The target is an Hpt domain-containing protein from Fundidesulfovibrio, possibly just one domain of it.

Target sequence: MGMTDAREDLAEAIREHFISALGLGESAARSLVGTSRVALRRSMTALGEAMNQGDRASTAFWAHNVKGNLLNTGLMELAGLALAIERAAEDASARLPMDTLDRLARELSRFLA

Starting minibinder sequence: MMEKLIKEFAKKIEKAIKRDEFWLLDLLLQMLKILEQLAEQSNGSEEDEERFKKLFDRFEKHIDEMIKEEEEMDQ

Co-folded model of the target and the binder:
């Protein structure tokens, strides 16, 4: 079930991921958390704009970017949501899944505020 | 030594740009900054070089794992 209802603060989870996975000290881990926040905020904004416009090529590009940034932070379940959006954008017969975008944005809202 | 490894790491950033792997770019840039700061704080001792090399290797392993996981997700 991943990192959902049991955790209140994604920033702490991401920081612990960087410390554990990379062996970083506290200051360097906090720096990477900040970098990740900026990157995710940028890519999520661009993804939402592309989806609202129905721009499938841009949606695939920014969903791919969001997915990669979430992988870098260890948020594997959320990366799966971004993958679903990417796959839908690449399938001309599929609807762009606005409900998946809404869930992804909700899960990230406190971290990206 | 440290300078050589920093130059090797910077080439990973160039490759990511050339291959449109932008999802890695922010992480690679921050990792490079961390490596540069560690090298700047170093006295050049064998202990400092070992600490730098250990971090460099962990960064490379992490990047390799992320690329592999991204490829597996796309299957």

Every structure and every effect on binding described here is a computed prediction, not a measurement.

The first candidate combines Q30K and M66Q. The binder's Gln30 hydrogen-bonds to the target's Ser31 and Thr35 and lies against Leu32, while Met66 rests on the target's Leu71 and Asn72. The pair is predicted to be unfavorable for binding. No reliable bound arrangement emerges, so neither mutation can be singled out, and the starting design remains the current lead.

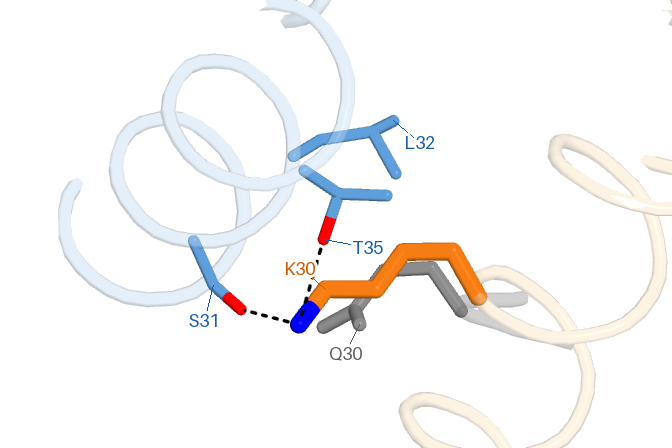
Q30K beside the target's Ser31, Leu32 and Thr35, with the old side chain gray, the new one orange and target residues blue. In every panel, a dashed line is a polar contact in that particular model; some don't hold up in repeat predictions, and the text doesn't count them.

Q75N shortens the binder's terminal residue, which only grazes the target's Arg87. Following this mutation, the modelled complex is about equally stable. Asn75 is just as peripheral, so the length of this amide probably matters little. The mutation is not kept.

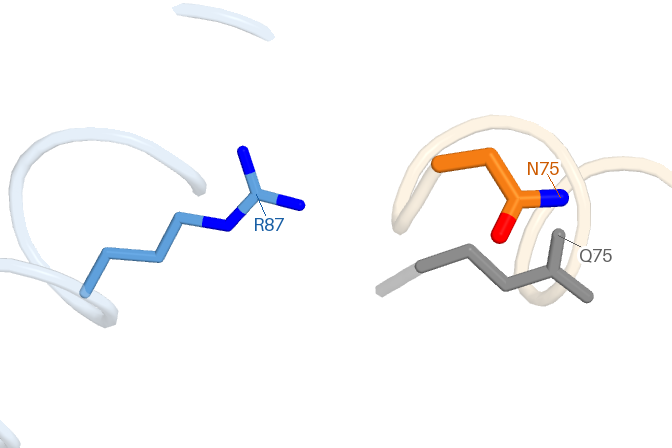
Q75N near the target's Arg87.

Next come L27Y and E69L. Leu27, in the binder's second helix, touches the target's Asn72; Glu69, in the third, lies against the target's Met76. This variant's predicted affinity increases greatly, and it becomes the current lead. Tyr27 spreads across the target's Thr35, Ser36, Asn69 and Asn72, hydrogen-bonding to Ser36 and Asn69, while Leu69 meets both Leu71 and Met76. Both seem well matched: a hydroxyl-bearing ring among polar residues, and a hydrocarbon replacing a charge beside nonpolar ones.

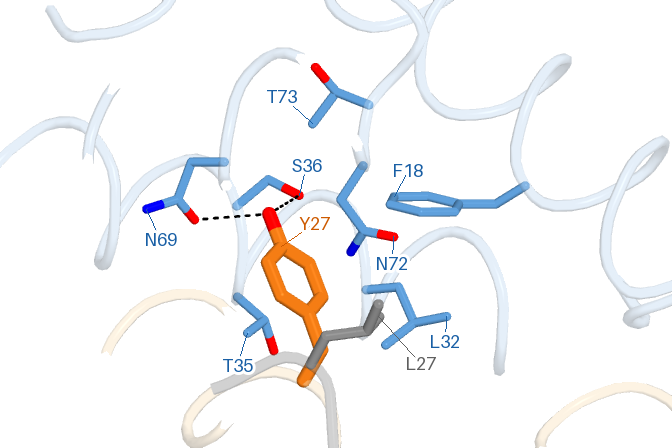
L27Y among the target's Thr35, Ser36, Asn69 and Asn72.

M31K and F59I alter two binder residues that contact the target's Leu22, with Phe59 also covering Leu24. Together they seem to diminish predicted affinity sharply and are dropped. The binder has no dependable placement on the target. A charge beside these leucines could be costly, as could losing the ring, but the effects cannot be separated.

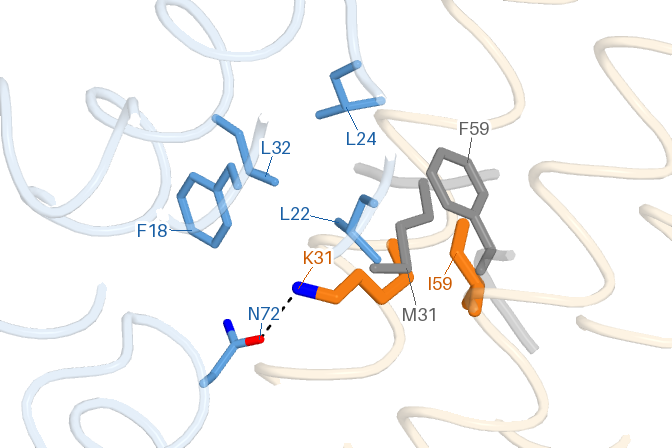
M31K and F59I near the target's Phe18, Leu22 and Leu24.

Y27N replaces the binder tyrosine that spans the target's Thr35, Ser36, Asn69 and Asn72. Predicted binding worsens, so tyrosine stays. Asn27 merely brushes these residues and makes neither hydrogen bond. Polarity alone is apparently insufficient without the ring's reach and surface.

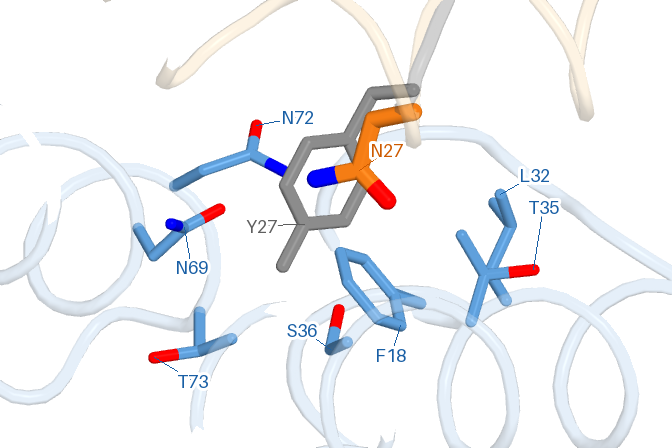
Y27N facing the target's Thr35, Ser36, Asn69 and Asn72.

E70N changes a third-helix glutamate that forms a salt bridge with the target's Lys67, hydrogen-bonds to His64 and touches Leu71. The mutation is predicted to be favorable for binding and joins the current lead. Asn70 hydrogen-bonds to Lys67 and still touches Leu71. The binder's Met66 gains contact with that leucine too, although Asp74 loses a backbone hydrogen bond to the target's Arg87. A compact, neutral amide may suit this partly nonpolar spot better than a carboxylate, even at the price of a salt bridge.

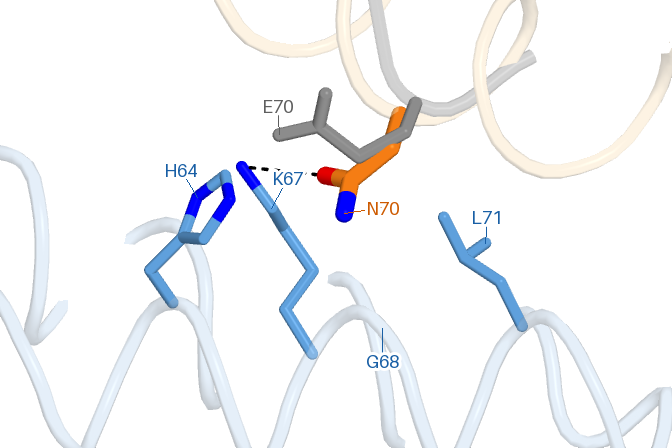
E70N beside the target's His64, Lys67 and Leu71.

D20I and F59H pair a binder loop residue that has no consistent target contact with the phenylalanine covering the target's Leu22 and Leu24. Following these mutations, the modelled complex is much less stable, and both are discarded. Ile20 reaches the target's Phe61, but His59 scarcely meets Leu22, and the binder's Tyr27 shifts toward Leu32, away from Thr35 and Ser36. A polar ring beside the leucines and the disturbed tyrosine are both plausible causes.

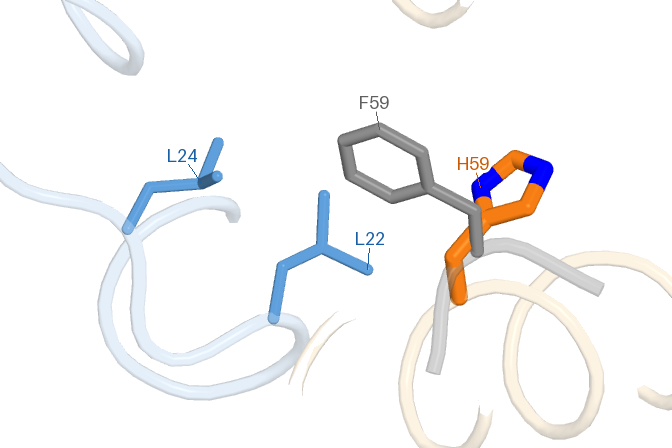
F59H near the target's Leu22 and Leu24.

R58F replaces a third-helix arginine that leans on the target's Leu22. The variant's predicted affinity decreases steeply, and the current lead stands. Phe58 touches both Leu22 and Gly23, so lost contact does not explain the result. This position may prefer a flexible, charged side chain to a rigid ring.

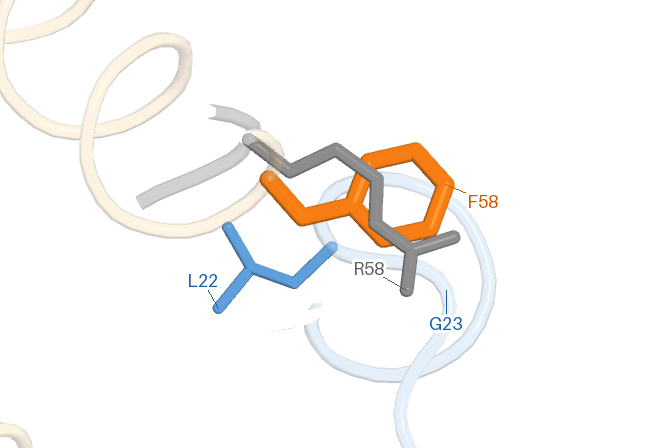
R58F against the target's Leu22 and Gly23.

I34V and R58A trim two binder side chains: Ile34, which touches the target's Ala28, and Arg58, on the target's Leu22. The pair seems to diminish predicted affinity and is not adopted. Val34 still reaches Ala28, whereas Ala58 hardly contacts Leu22. That makes position 58 the likelier cause, though the valine may contribute.

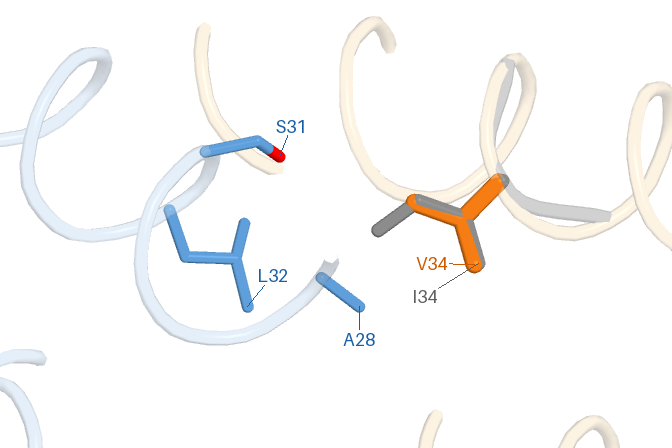
I34V near the target's Ala28, Ser31 and Leu32.

R58Y puts a hydroxyl-bearing ring in place of the same arginine on the target's Leu22. In the prediction, binding worsens, and arginine is retained. Tyr58 contacts Leu22 and Gly23 as phenylalanine does, with a smaller penalty. Its hydroxyl may be more comfortable in water, but neither ring makes up for the arginine.

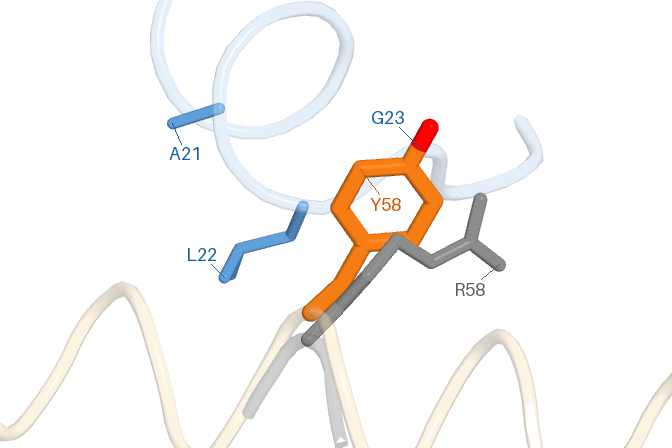
R58Y beside the target's Ala21, Leu22 and Gly23.

F59M and H62F lie one turn apart in the binder's third helix. Phe59 covers the target's Leu22 and Leu24, while His62 touches Leu22 and hydrogen-bonds to Asn72. The combination is predicted to be favorable for binding and becomes the current lead. Met59 makes only glancing contact with Leu22, but Phe62 nestles against Phe18, Ala21, Leu22 and Asn72. The binder's Trp23 gains a backbone hydrogen bond with the target's Asn72, and Tyr27 gains contact with Phe18 while losing its hydrogen bond to Asn69. Moving the phenyl ring from 59 to 62 may cover this hydrophobic patch better, although neither mutation is tested alone.

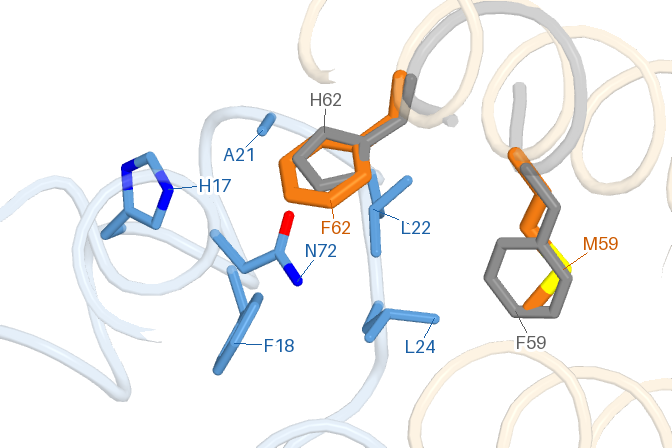
H62F and F59M around the target's Phe18, Ala21, Leu22 and Asn72.

E60D and M66Q change the binder's Glu60, which has no lasting target contact, and Met66, which rests on the target's Leu71 and Asn72. Following both, the modelled complex is about as stable as before, and neither is kept. Asp60 stays out of the interface; Gln66 retains Asn72 but gives up Leu71. That contact may be dispensable because the binder's Leu69 and Asn70 also cover this leucine.

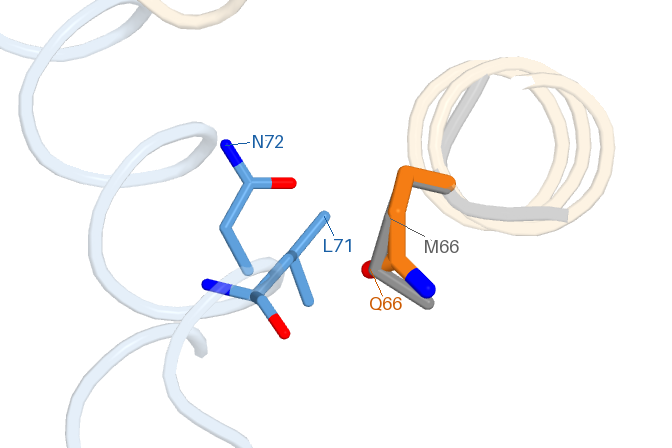
M66Q beside the target's Leu71 and Asn72.

Another candidate couples M66Q, at the same Leu71 and Asn72 site, with R51K, at a binder arginine that makes no regular target contact. Its predicted affinity is maintained, leaving the current lead in place. Lys51 stays clear of the target, and Gln66 again touches only Asn72. This tolerance casts suspicion on Q30K in the first candidate, though the surrounding binder has since changed.

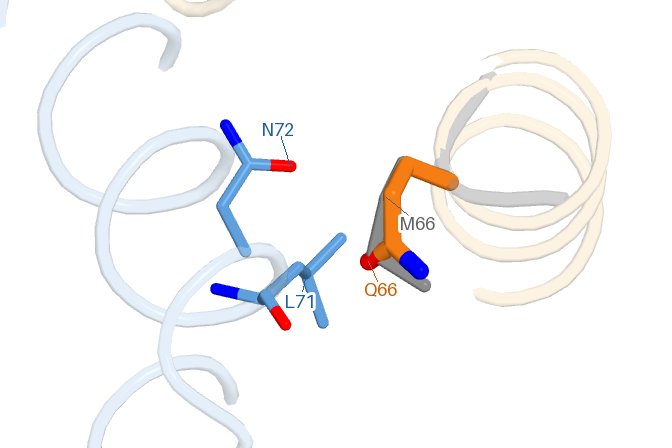
M66Q with the target's Leu71 and Asn72.

L55D and L69Y replace two third-helix leucines: Leu55 contacts the target's Leu24, and Leu69 its Leu71 and Met76. The pair seems to diminish predicted affinity, so both leucines stay. Tyr69 preserves the contacts at its position, while Asp55 only skims Leu22, Gly23 and Leu24. A short, charged side chain facing this nonpolar stretch is the more obvious mismatch, but the tyrosine's bulk could also matter.

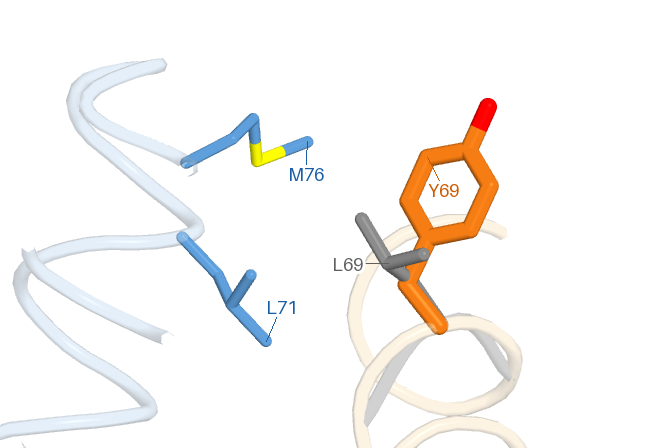
L69Y against the target's Leu71 and Met76.

R58K exchanges the binder arginine on the target's Leu22 for the other long, basic residue. Predicted binding holds, and the current lead is unchanged. Lys58 also lies against Leu22. Taken with the rings and alanine, this suggests a preference for a long, flexible chain with a charged tip.

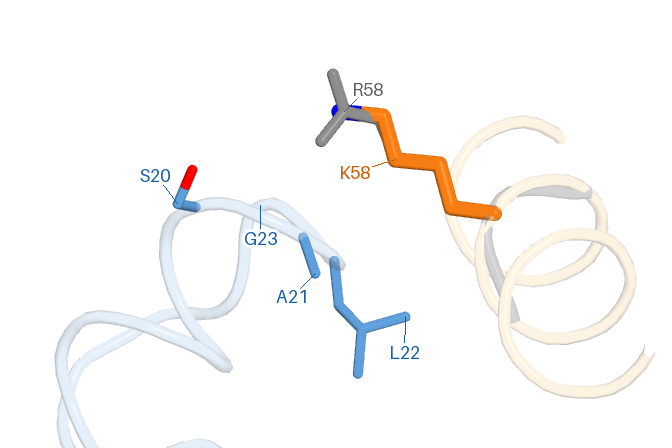
R58K near the target's Ala21, Leu22 and Gly23.

Q30R is now added to R58K. The binder's Gln30 hydrogen-bonds to the target's Ser31 and touches Leu32, and Arg58 rests on Leu22. The pair is predicted to be neutral for binding and is not carried forward. Lys58 keeps its contact, while Arg30 still touches Ser31 and Leu32 but hydrogen-bonds to Thr35 instead, apparently an even trade. Positive charge as such therefore seems acceptable at position 30.

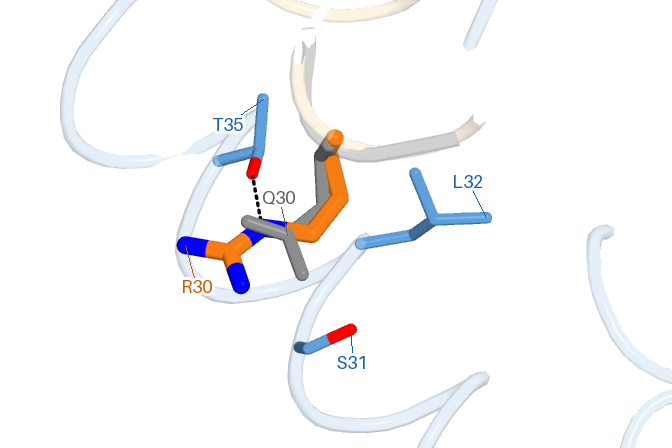
Q30R beside the target's Ser31, Leu32 and Thr35.

F22Y and D74S act on separate helices. The binder's Phe22 sits against the target's Phe61 and Trp62, with a backbone hydrogen bond to Asn65. Asp74 forms a salt bridge with the target's Lys67 but lies near the like-charged Glu86. Following these mutations, the modelled complex is about equally stable, and neither is retained. Tyr22 keeps the aromatic contacts without the backbone bond, and Ser74 hydrogen-bonds to Lys67. Relief of the repulsion may offset the lost salt bridge.

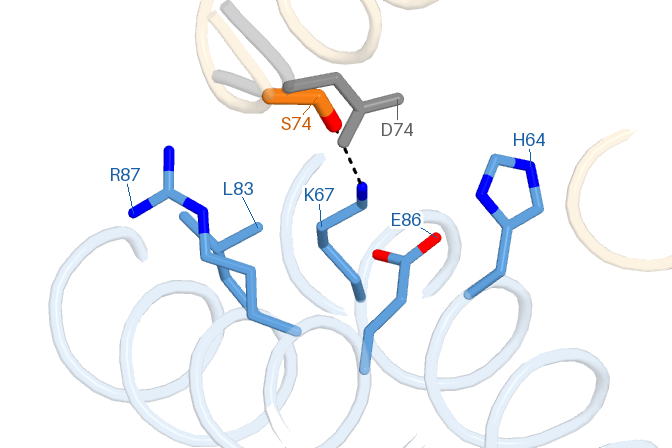
D74S near the target's Lys67, Glu86 and Arg87.

The best design overall carries L27Y, F59M, H62F, E69L and E70N. It has a confidently modelled interface and is predicted to bind far better than the start.

Final sequence: MMEKLIKEFAKKIEKAIKRDEFWLLDYLLQMLKILEQLAEQSNGSEEDEERFKKLFDRMEKFIDEMIKLNEEMDQ

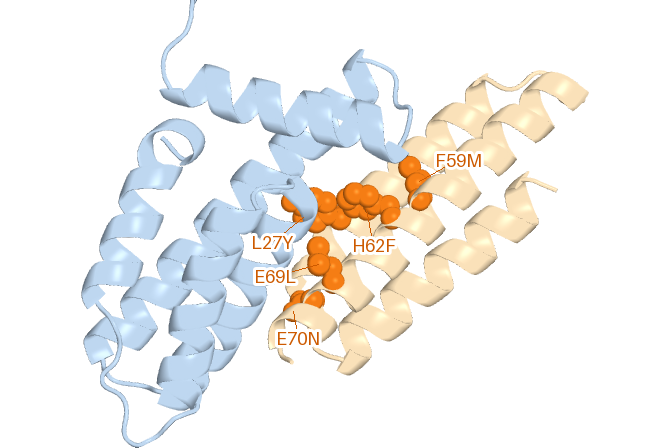
The final complex, with the target pale blue, the binder pale orange and side chains that differ from the start as orange spheres.

The predictions favor a binder whose second and third helices cover the target's nonpolar patches and hydrogen-bond to the polar residues between them. Position 27 wants tyrosine, spanning the target's Phe18, Thr35, Ser36 and Asn72. The patch around Phe18, Ala21, Leu22 and Leu24 suits the binder's Phe62, introduced with Met59, alongside Met31 and Leu55, with arginine or lysine at 58. Near the target's Lys67, Leu71 and Met76, the models favor leucine at 69 and asparagine at 70. The binder's Phe22 and Trp23, and the salt bridge from Asp26 to the target's Arg42, persist from the start, though their individual worth is untested.

Conservative polar changes at 30, 51, 60, 74 and 75 appear tolerated, as does glutamine at 66. The predictions argue against a short side chain at 27 and aromatic rings at 58. Less certainly, since these mutations come in pairs, they also discourage lysine at 30, alanine at 58, isoleucine or histidine at 59, and charges at 31 or 55, which face the target's leucines.